A proline at the start of a helix is the most distinctive residue of this site, which is mostly helical and mixes aromatic and positively charged side chains. The target is a DUF2508 family protein from Bacillales, or possibly one domain of it, and the binder is a nanobody.

Target sequence: MLGFLFNERECKELDYVLRKELDEMLFDLNDKRIDIEIKTAIESRYKVIFRMYARLASPKEISRYARNKMYH

Starting nanobody: EVQLVESGGGLVQPGGSLRLSCAASDYLTNIFWNGWYRQAPGKGREFVAAIVSDGRTSYADSVKGRFTISRDNSKNTVYLQMNSLRAEDTAVYYCAALTEENPLVMYWGQGTQVTVSS

Predicted structure:
């Protein structure tokens, strides 16, 4: 495990980069032209990036990147 | 299978207090984020409060200073202490959760009614 310290400006840049990456991956996951094999890899990566984002984002903003799914 | 179960709702007078609870089932492990939302008749569902497993919290401006979210990890339960209740707080309150194993999926409870009335 590696730990790093980031200043306020660096944290803002990380927030931006991670949000852009999450948005891009969500767009790809909704693209019907992409093979299921590739979507599975994207989903695996999304989970990692989302967890990184969740360490920086306010608790209110974290839910923005969850997919809505109801269990019955 | 019910994954999240809210309790503690009810009828209360203005200025009163209620404590909502949201218990997660044993199958819902490694919860890292919990939230409370509410929905009044004729309105969309609105954010109330959230807590991350590291202790960070957020509140909607309308409830800051009156509501407190907390979590008991040993019981896999999140709470919403609601003080100084007003008529505008009347709504169905929903708890929500995100897990580390499947953070793409938000789990929701069935909702509990809170009514603030004379």
């Amino acid at each position: 495990m590696l730990g790093f310290l980031f200043n306020e400006r660096e944290c803002k840049e990380l927030d931006y980069v991670l949000r852009k990456e999450l948005d891009e991956m969500l767009f790809d996951l909704n693209d019907k032209r992409i093979d299921i094999e590739i979507k599975t890899a994207i989903e695996s990566r999304y989970k990692v990036i989302f967890r990184m984002y969740a360490r920086l984002a306010s608790p209110k903003e974290i839910s923005r990147y969850a997919r809505n799914k109801m269990y019955h | 299978e019910v994954q999240l179960v809210e309790s503690g709702g009810g009828l209360v007078q203005p200025g009163g207090s209620l404590r909502l609870s949201c218990a997660a089932s044993d199958y819902l492990t490694n919860i890292f984020w919990n939230g409370w939302y509410r929905q009044a008749p004729g309105k969309g569902r609105e954010f109330v409060a959230a807590i991350v497993s590291d202790g960070r919290t957020s509140y909607a401006d309308s409830v800051k200073g009156r509501f407190t979210i907390s979590r008991d990890n040993s019981k896999n339960t999140v709470y919403l202490q609601m003080n100084s209740l007003r008529a505008e707080d009347t709504a169905v309150y929903y708890c929500a959760a995100l897990t580390e194993e499947n953070p793409l999926v938000m789990y929701w409870g069935q909702g509990t009614q809170v009514t603030v009335s004379s």

Positions are numbered sequentially along each chain, without an antibody scheme. None of these binders has been made or assayed, so every structure and outcome is computed.

How does V to P at position 105, in CDR3, compare with the starting design?

Prediction: Binding is about the same in the model, and the start remains the running best. Valine rests against target K69 and Y71, while proline finds no steady partner, and binder L104 leaves target R67. These contacts appear dispensable here.

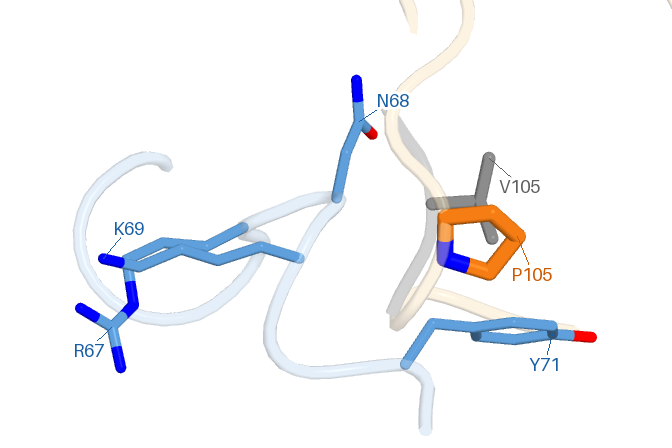
V to P at position 105 near target R67, K69 and Y71, with the old side chain gray, the new one orange and the target blue. Only one of the repeated predictions is pictured each time, with dashes for its possible hydrogen bonds; a bond that most other predictions lack is treated as absent in the text.

What follows from V to T at position 52 in CDR2, together with E to Q at position 101 in CDR3?

Prediction: The mutant outperforms in silico and becomes the running best. Threonine lies against target P59 as valine does, while glutamine turns a faint touch on target K47 into a backbone hydrogen bond. The pose shifts, bringing binder Y37 and M106 against target R67 as binder L104 leaves it. Neither change can be credited alone.

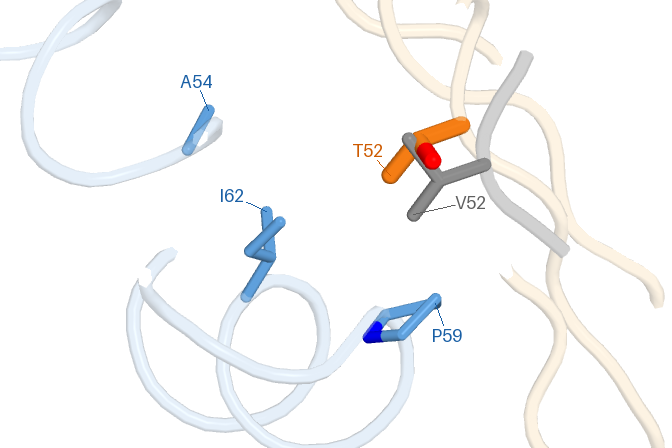
V to T at position 52, beside target A54, P59 and I62.

What happens with F to Y at position 32 in CDR1, plus R to I at position 56 in CDR2?

Prediction: The pair is predicted to bind worse. Tyrosine keeps phenylalanine's contact with target F50 but loses target A54. Isoleucine still meets target P59, but cannot make arginine's hydrogen bonds to the backbone of target A54 and A57. Either change could be responsible.

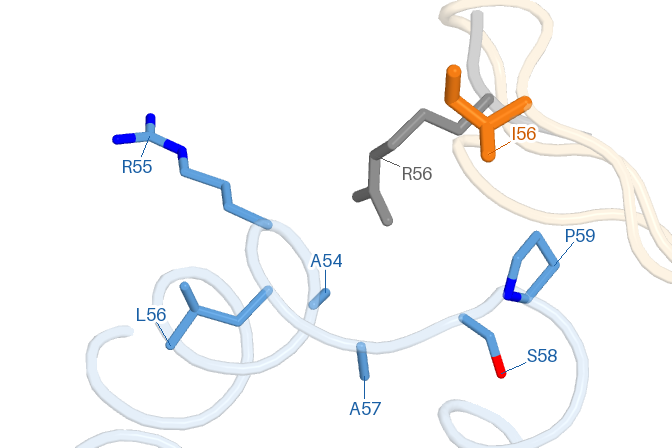
R to I at position 56, beside target A54 through P59.

How does R to N at position 56 fare alone?

Prediction: Predicted binding is weaker. Asparagine touches target P59 without arginine's backbone bonds, probably because it is too short to reach. Binder M106 and W108 also lose target R67.

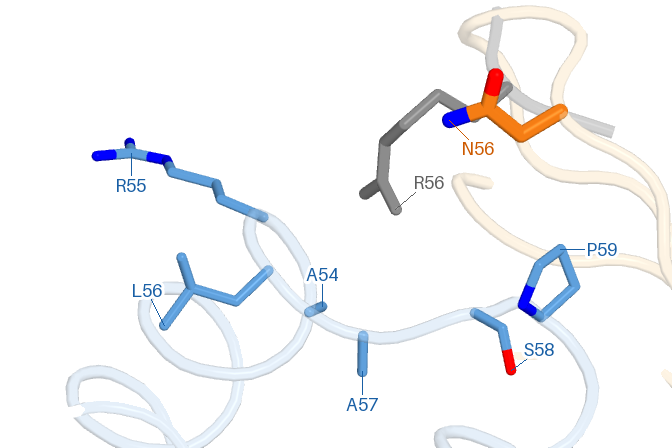
R to N at position 56, with target A54 through P59.

What about W to D at position 33 in CDR1, combined with L to I at position 98 in CDR3?

Prediction: By the model, this mutant is far less likely to bind. Aspartate hydrogen bonds to target S63 and still touches I62, but gives up tryptophan's packing and backbone bond at target P59. Isoleucine retains target F50 and A66 and adds I62. Losing the aromatic ring is a plausible cause, though the changes are not separated.

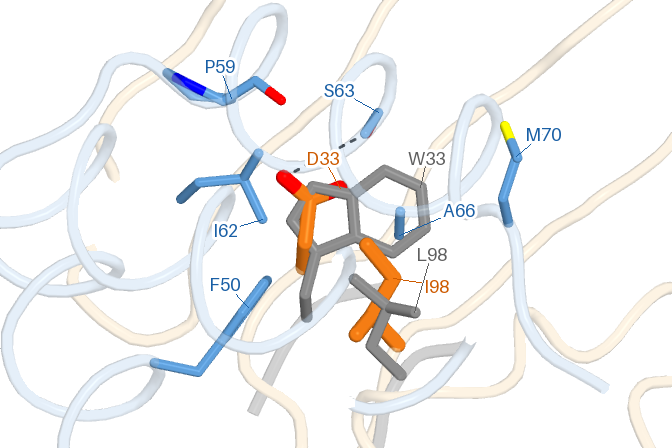
W to D at position 33 and L to I at position 98, among target F50, P59, I62, S63 and A66.

What does W to F at position 33 do?

Prediction: It is predicted to bind better and becomes the running best. Phenylalanine covers target P59, I62 and S63 without tryptophan's hydrogen bond, and binder R45 gains a backbone hydrogen bond to target R67. A compact ring may fit this largely nonpolar patch more comfortably.

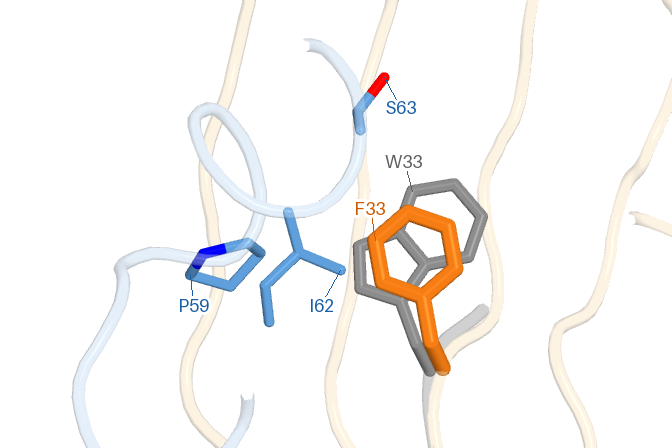
W to F at position 33, against target P59, I62 and S63.

How does V to P at position 105 fare in the present design?

Prediction: The mutant outperforms in silico, and the proline is carried forward. Valine has no steady partner by now, and proline only grazes target Y71. Elsewhere, binder R56 bonds to the backbone of target R55, and binder P103 and L104 gain target R51 and K47 respectively, although binder A50, T52 and Q101 lose contacts. Proline may help by shaping the loop, and its earlier neutral result suggests that context matters.

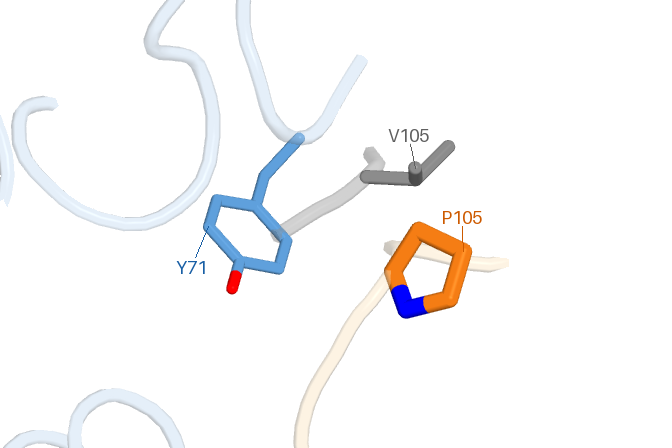
V to P at position 105, near target Y71.

What is the effect of M to I at position 106, in CDR3?

Prediction: Predicted binding is much weaker. Methionine lies along target R67, whereas isoleucine meets target A66 instead, and binder R56 loses its bond to target R55. A flexible, unbranched chain may follow the long arginine better.

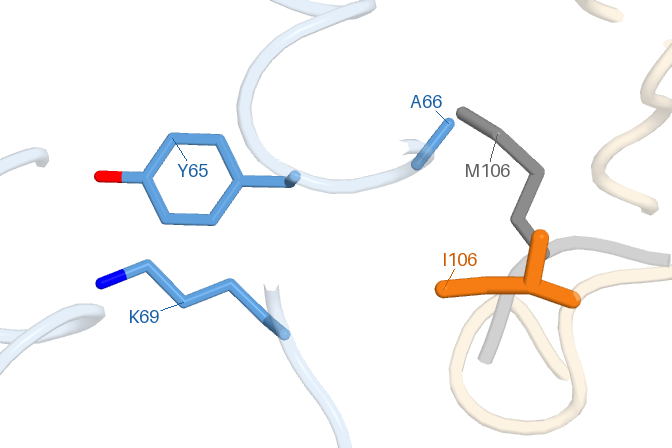
M to I at position 106 near target Y65, A66 and K69, with the old binder overlaid on the new pose.

How does P to K at position 103, in CDR3, turn out?

Prediction: It underperforms badly in silico. Proline sits against target R51, while lysine moves to target K47, and binder F32 also loses R51. The likely costs are a looser loop and a positive charge beside basic target residues.

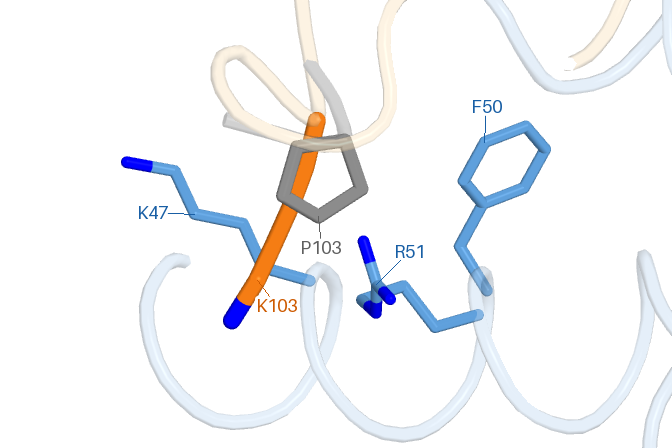
P to K at position 103, beside target K47, F50 and R51.

What comes of R to D at position 56?

Prediction: The model rates this mutant less likely to bind. Arginine bonds to the backbone of target A54, R55 and A57 and touches L56 and P59, while aspartate keeps only P59. A carboxylate cannot donate hydrogen bonds to the carbonyls exposed at a helix end.

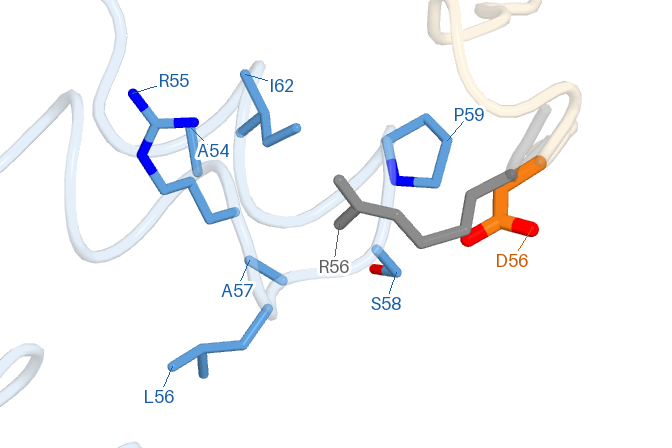
R to D at position 56, near target A54 through P59 and I62.

What if R to V at position 56 accompanies P to Y at position 105?

Prediction: The mutant is predicted to bind far worse. The model cannot place it reliably, so its contacts are unknown. It gives up both arginine's hydrogen bonding and proline's rigidity, and the blame cannot be divided.

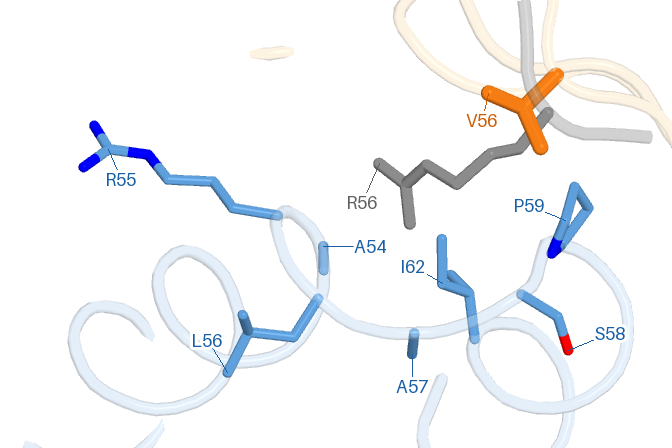
R to V at position 56, shown with target A54 through P59 and I62.

How does I to A at position 51, in CDR2, compare?

Prediction: Predicted binding is far weaker. Both side chains merely brush target P59, so the contacts do not explain this. Isoleucine may support CDR2 from within the nanobody.

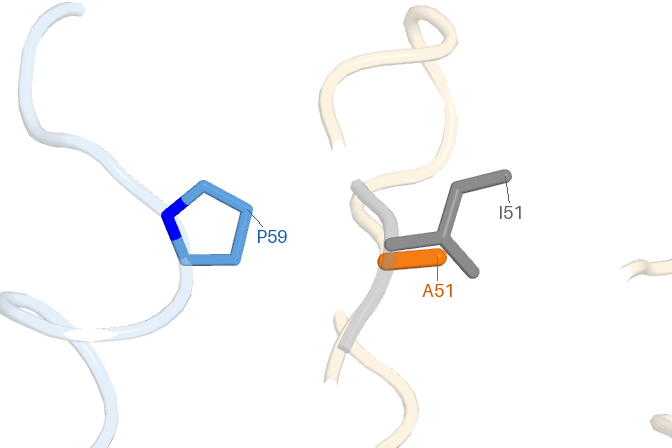
I to A at position 51, near target P59.

What happens with R to W at position 56?

Prediction: This mutant underperforms in silico. Tryptophan spreads over target A57, S58 and P59 but makes none of arginine's backbone bonds. Broad packing apparently cannot replace them.

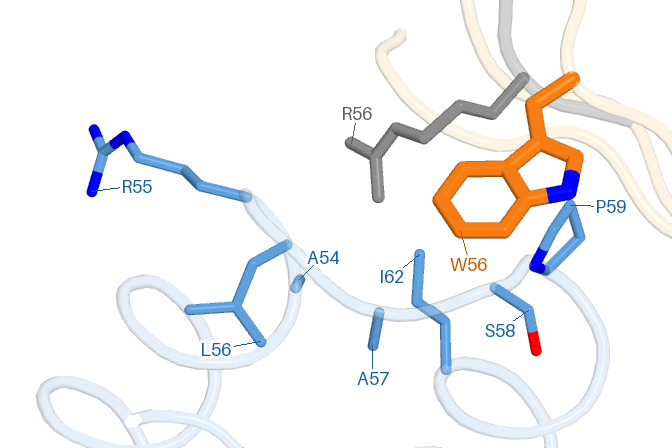
R to W at position 56, alongside target A54 through P59 and I62.

What does P to H at position 105 do?

Prediction: It is much less likely to bind, by the model. Proline's light touch on target Y71 disappears, binder P103 loses target R51, and binder L104 loses target K47 and F50. This fits the idea that proline positions its neighbours.

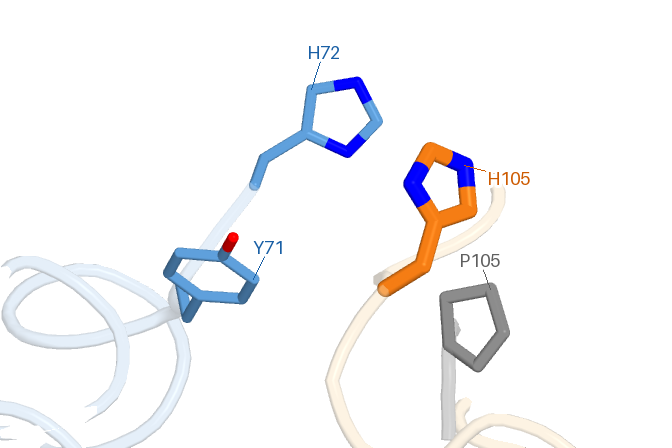
P to H at position 105, near target Y71 and H72.

How does the reversal, F to W at position 33, fare?

Prediction: It is predicted to bind much worse. Tryptophan covers the same patch and restores the backbone bond to target P59, but binder R45, F47 and P103 lose target R67, S63 and R51 respectively. The larger ring may disturb how the whole nanobody sits.

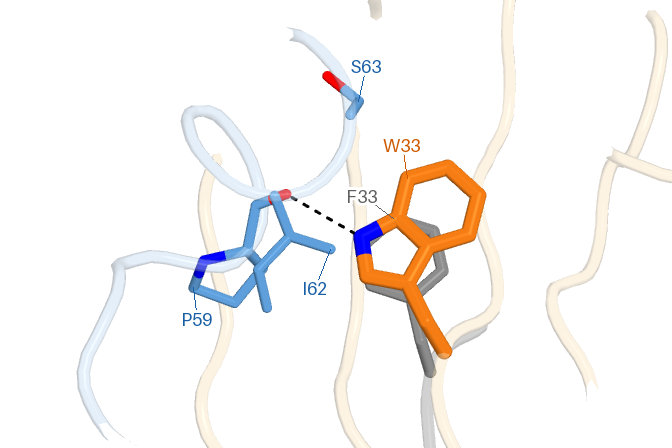
F to W at position 33, beside target P59, I62 and S63.

What about L to Y at position 104, in CDR3?

Prediction: The mutant underperforms by a wide margin in silico. Leucine nestles among target Y46, K47, F50, A66 and Y71. Tyrosine keeps only K47 of these and turns toward target R67 and M70, suggesting that it is too large or polar for the pocket.

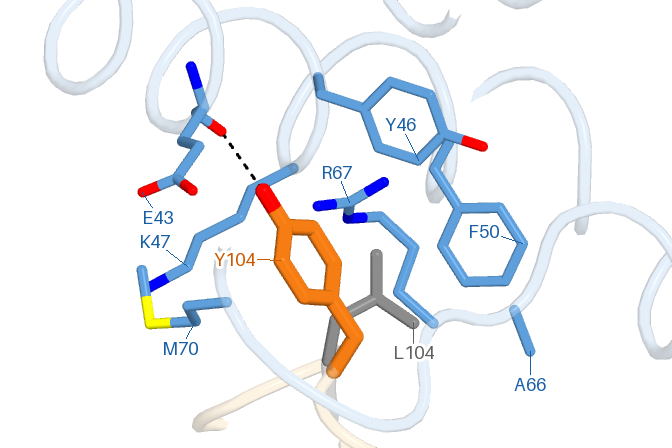
L to Y at position 104, among target Y46, K47, F50, A66, R67 and M70.

What results from R to K at position 56?

Prediction: Predicted binding is far weaker, and no trustworthy pose emerges, leaving the contacts uncertain. Lysine preserves the charge, so arginine's reach and broad hydrogen-bonding tip probably matter more than charge alone.

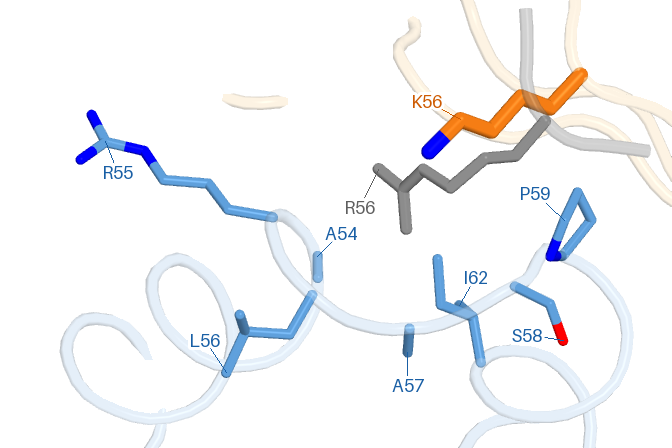
R to K at position 56, with target A54 through P59 and I62.

The best design overall carries W to F at position 33, V to T at position 52, E to Q at position 101 and V to P at position 105. It is predicted to bind far better than the start, and its interface is modelled with confidence.

Final nanobody: EVQLVESGGGLVQPGGSLRLSCAASDYLTNIFFNGWYRQAPGKGREFVAAITSDGRTSYADSVKGRFTISRDNSKNTVYLQMNSLRAEDTAVYYCAALTEQNPLPMYWGQGTQVTVSS

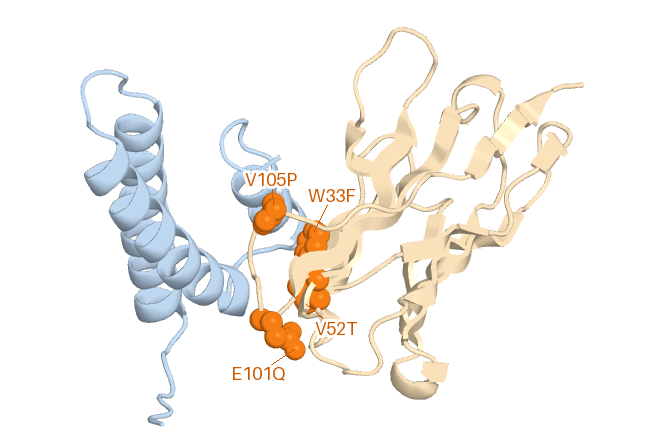
The final complex, with the target pale blue, the binder pale orange and side chains that differ from the start as orange spheres.

The predictions favor a binder with arginine at 56 to bond to the backbone of target A54, R55 and A57, and phenylalanine at 33 to cover target P59, I62 and S63. In CDR3 they favor leucine at 104 in the pocket by target Y46 and F50, methionine at 106 along target R67, and prolines at 103 and 105, probably to hold the loop. Binder E100's salt bridge to target R51 and the framework contacts with target K60, S63 and R67 complete the modelled interface, though those binder positions are never varied.

The predictions argue against replacing binder R56, even with lysine, against larger rings at binder positions 33 and 104, and against lysine at 103, histidine at 105 or isoleucine at 106. They also favor keeping binder I51, however little it touches the target.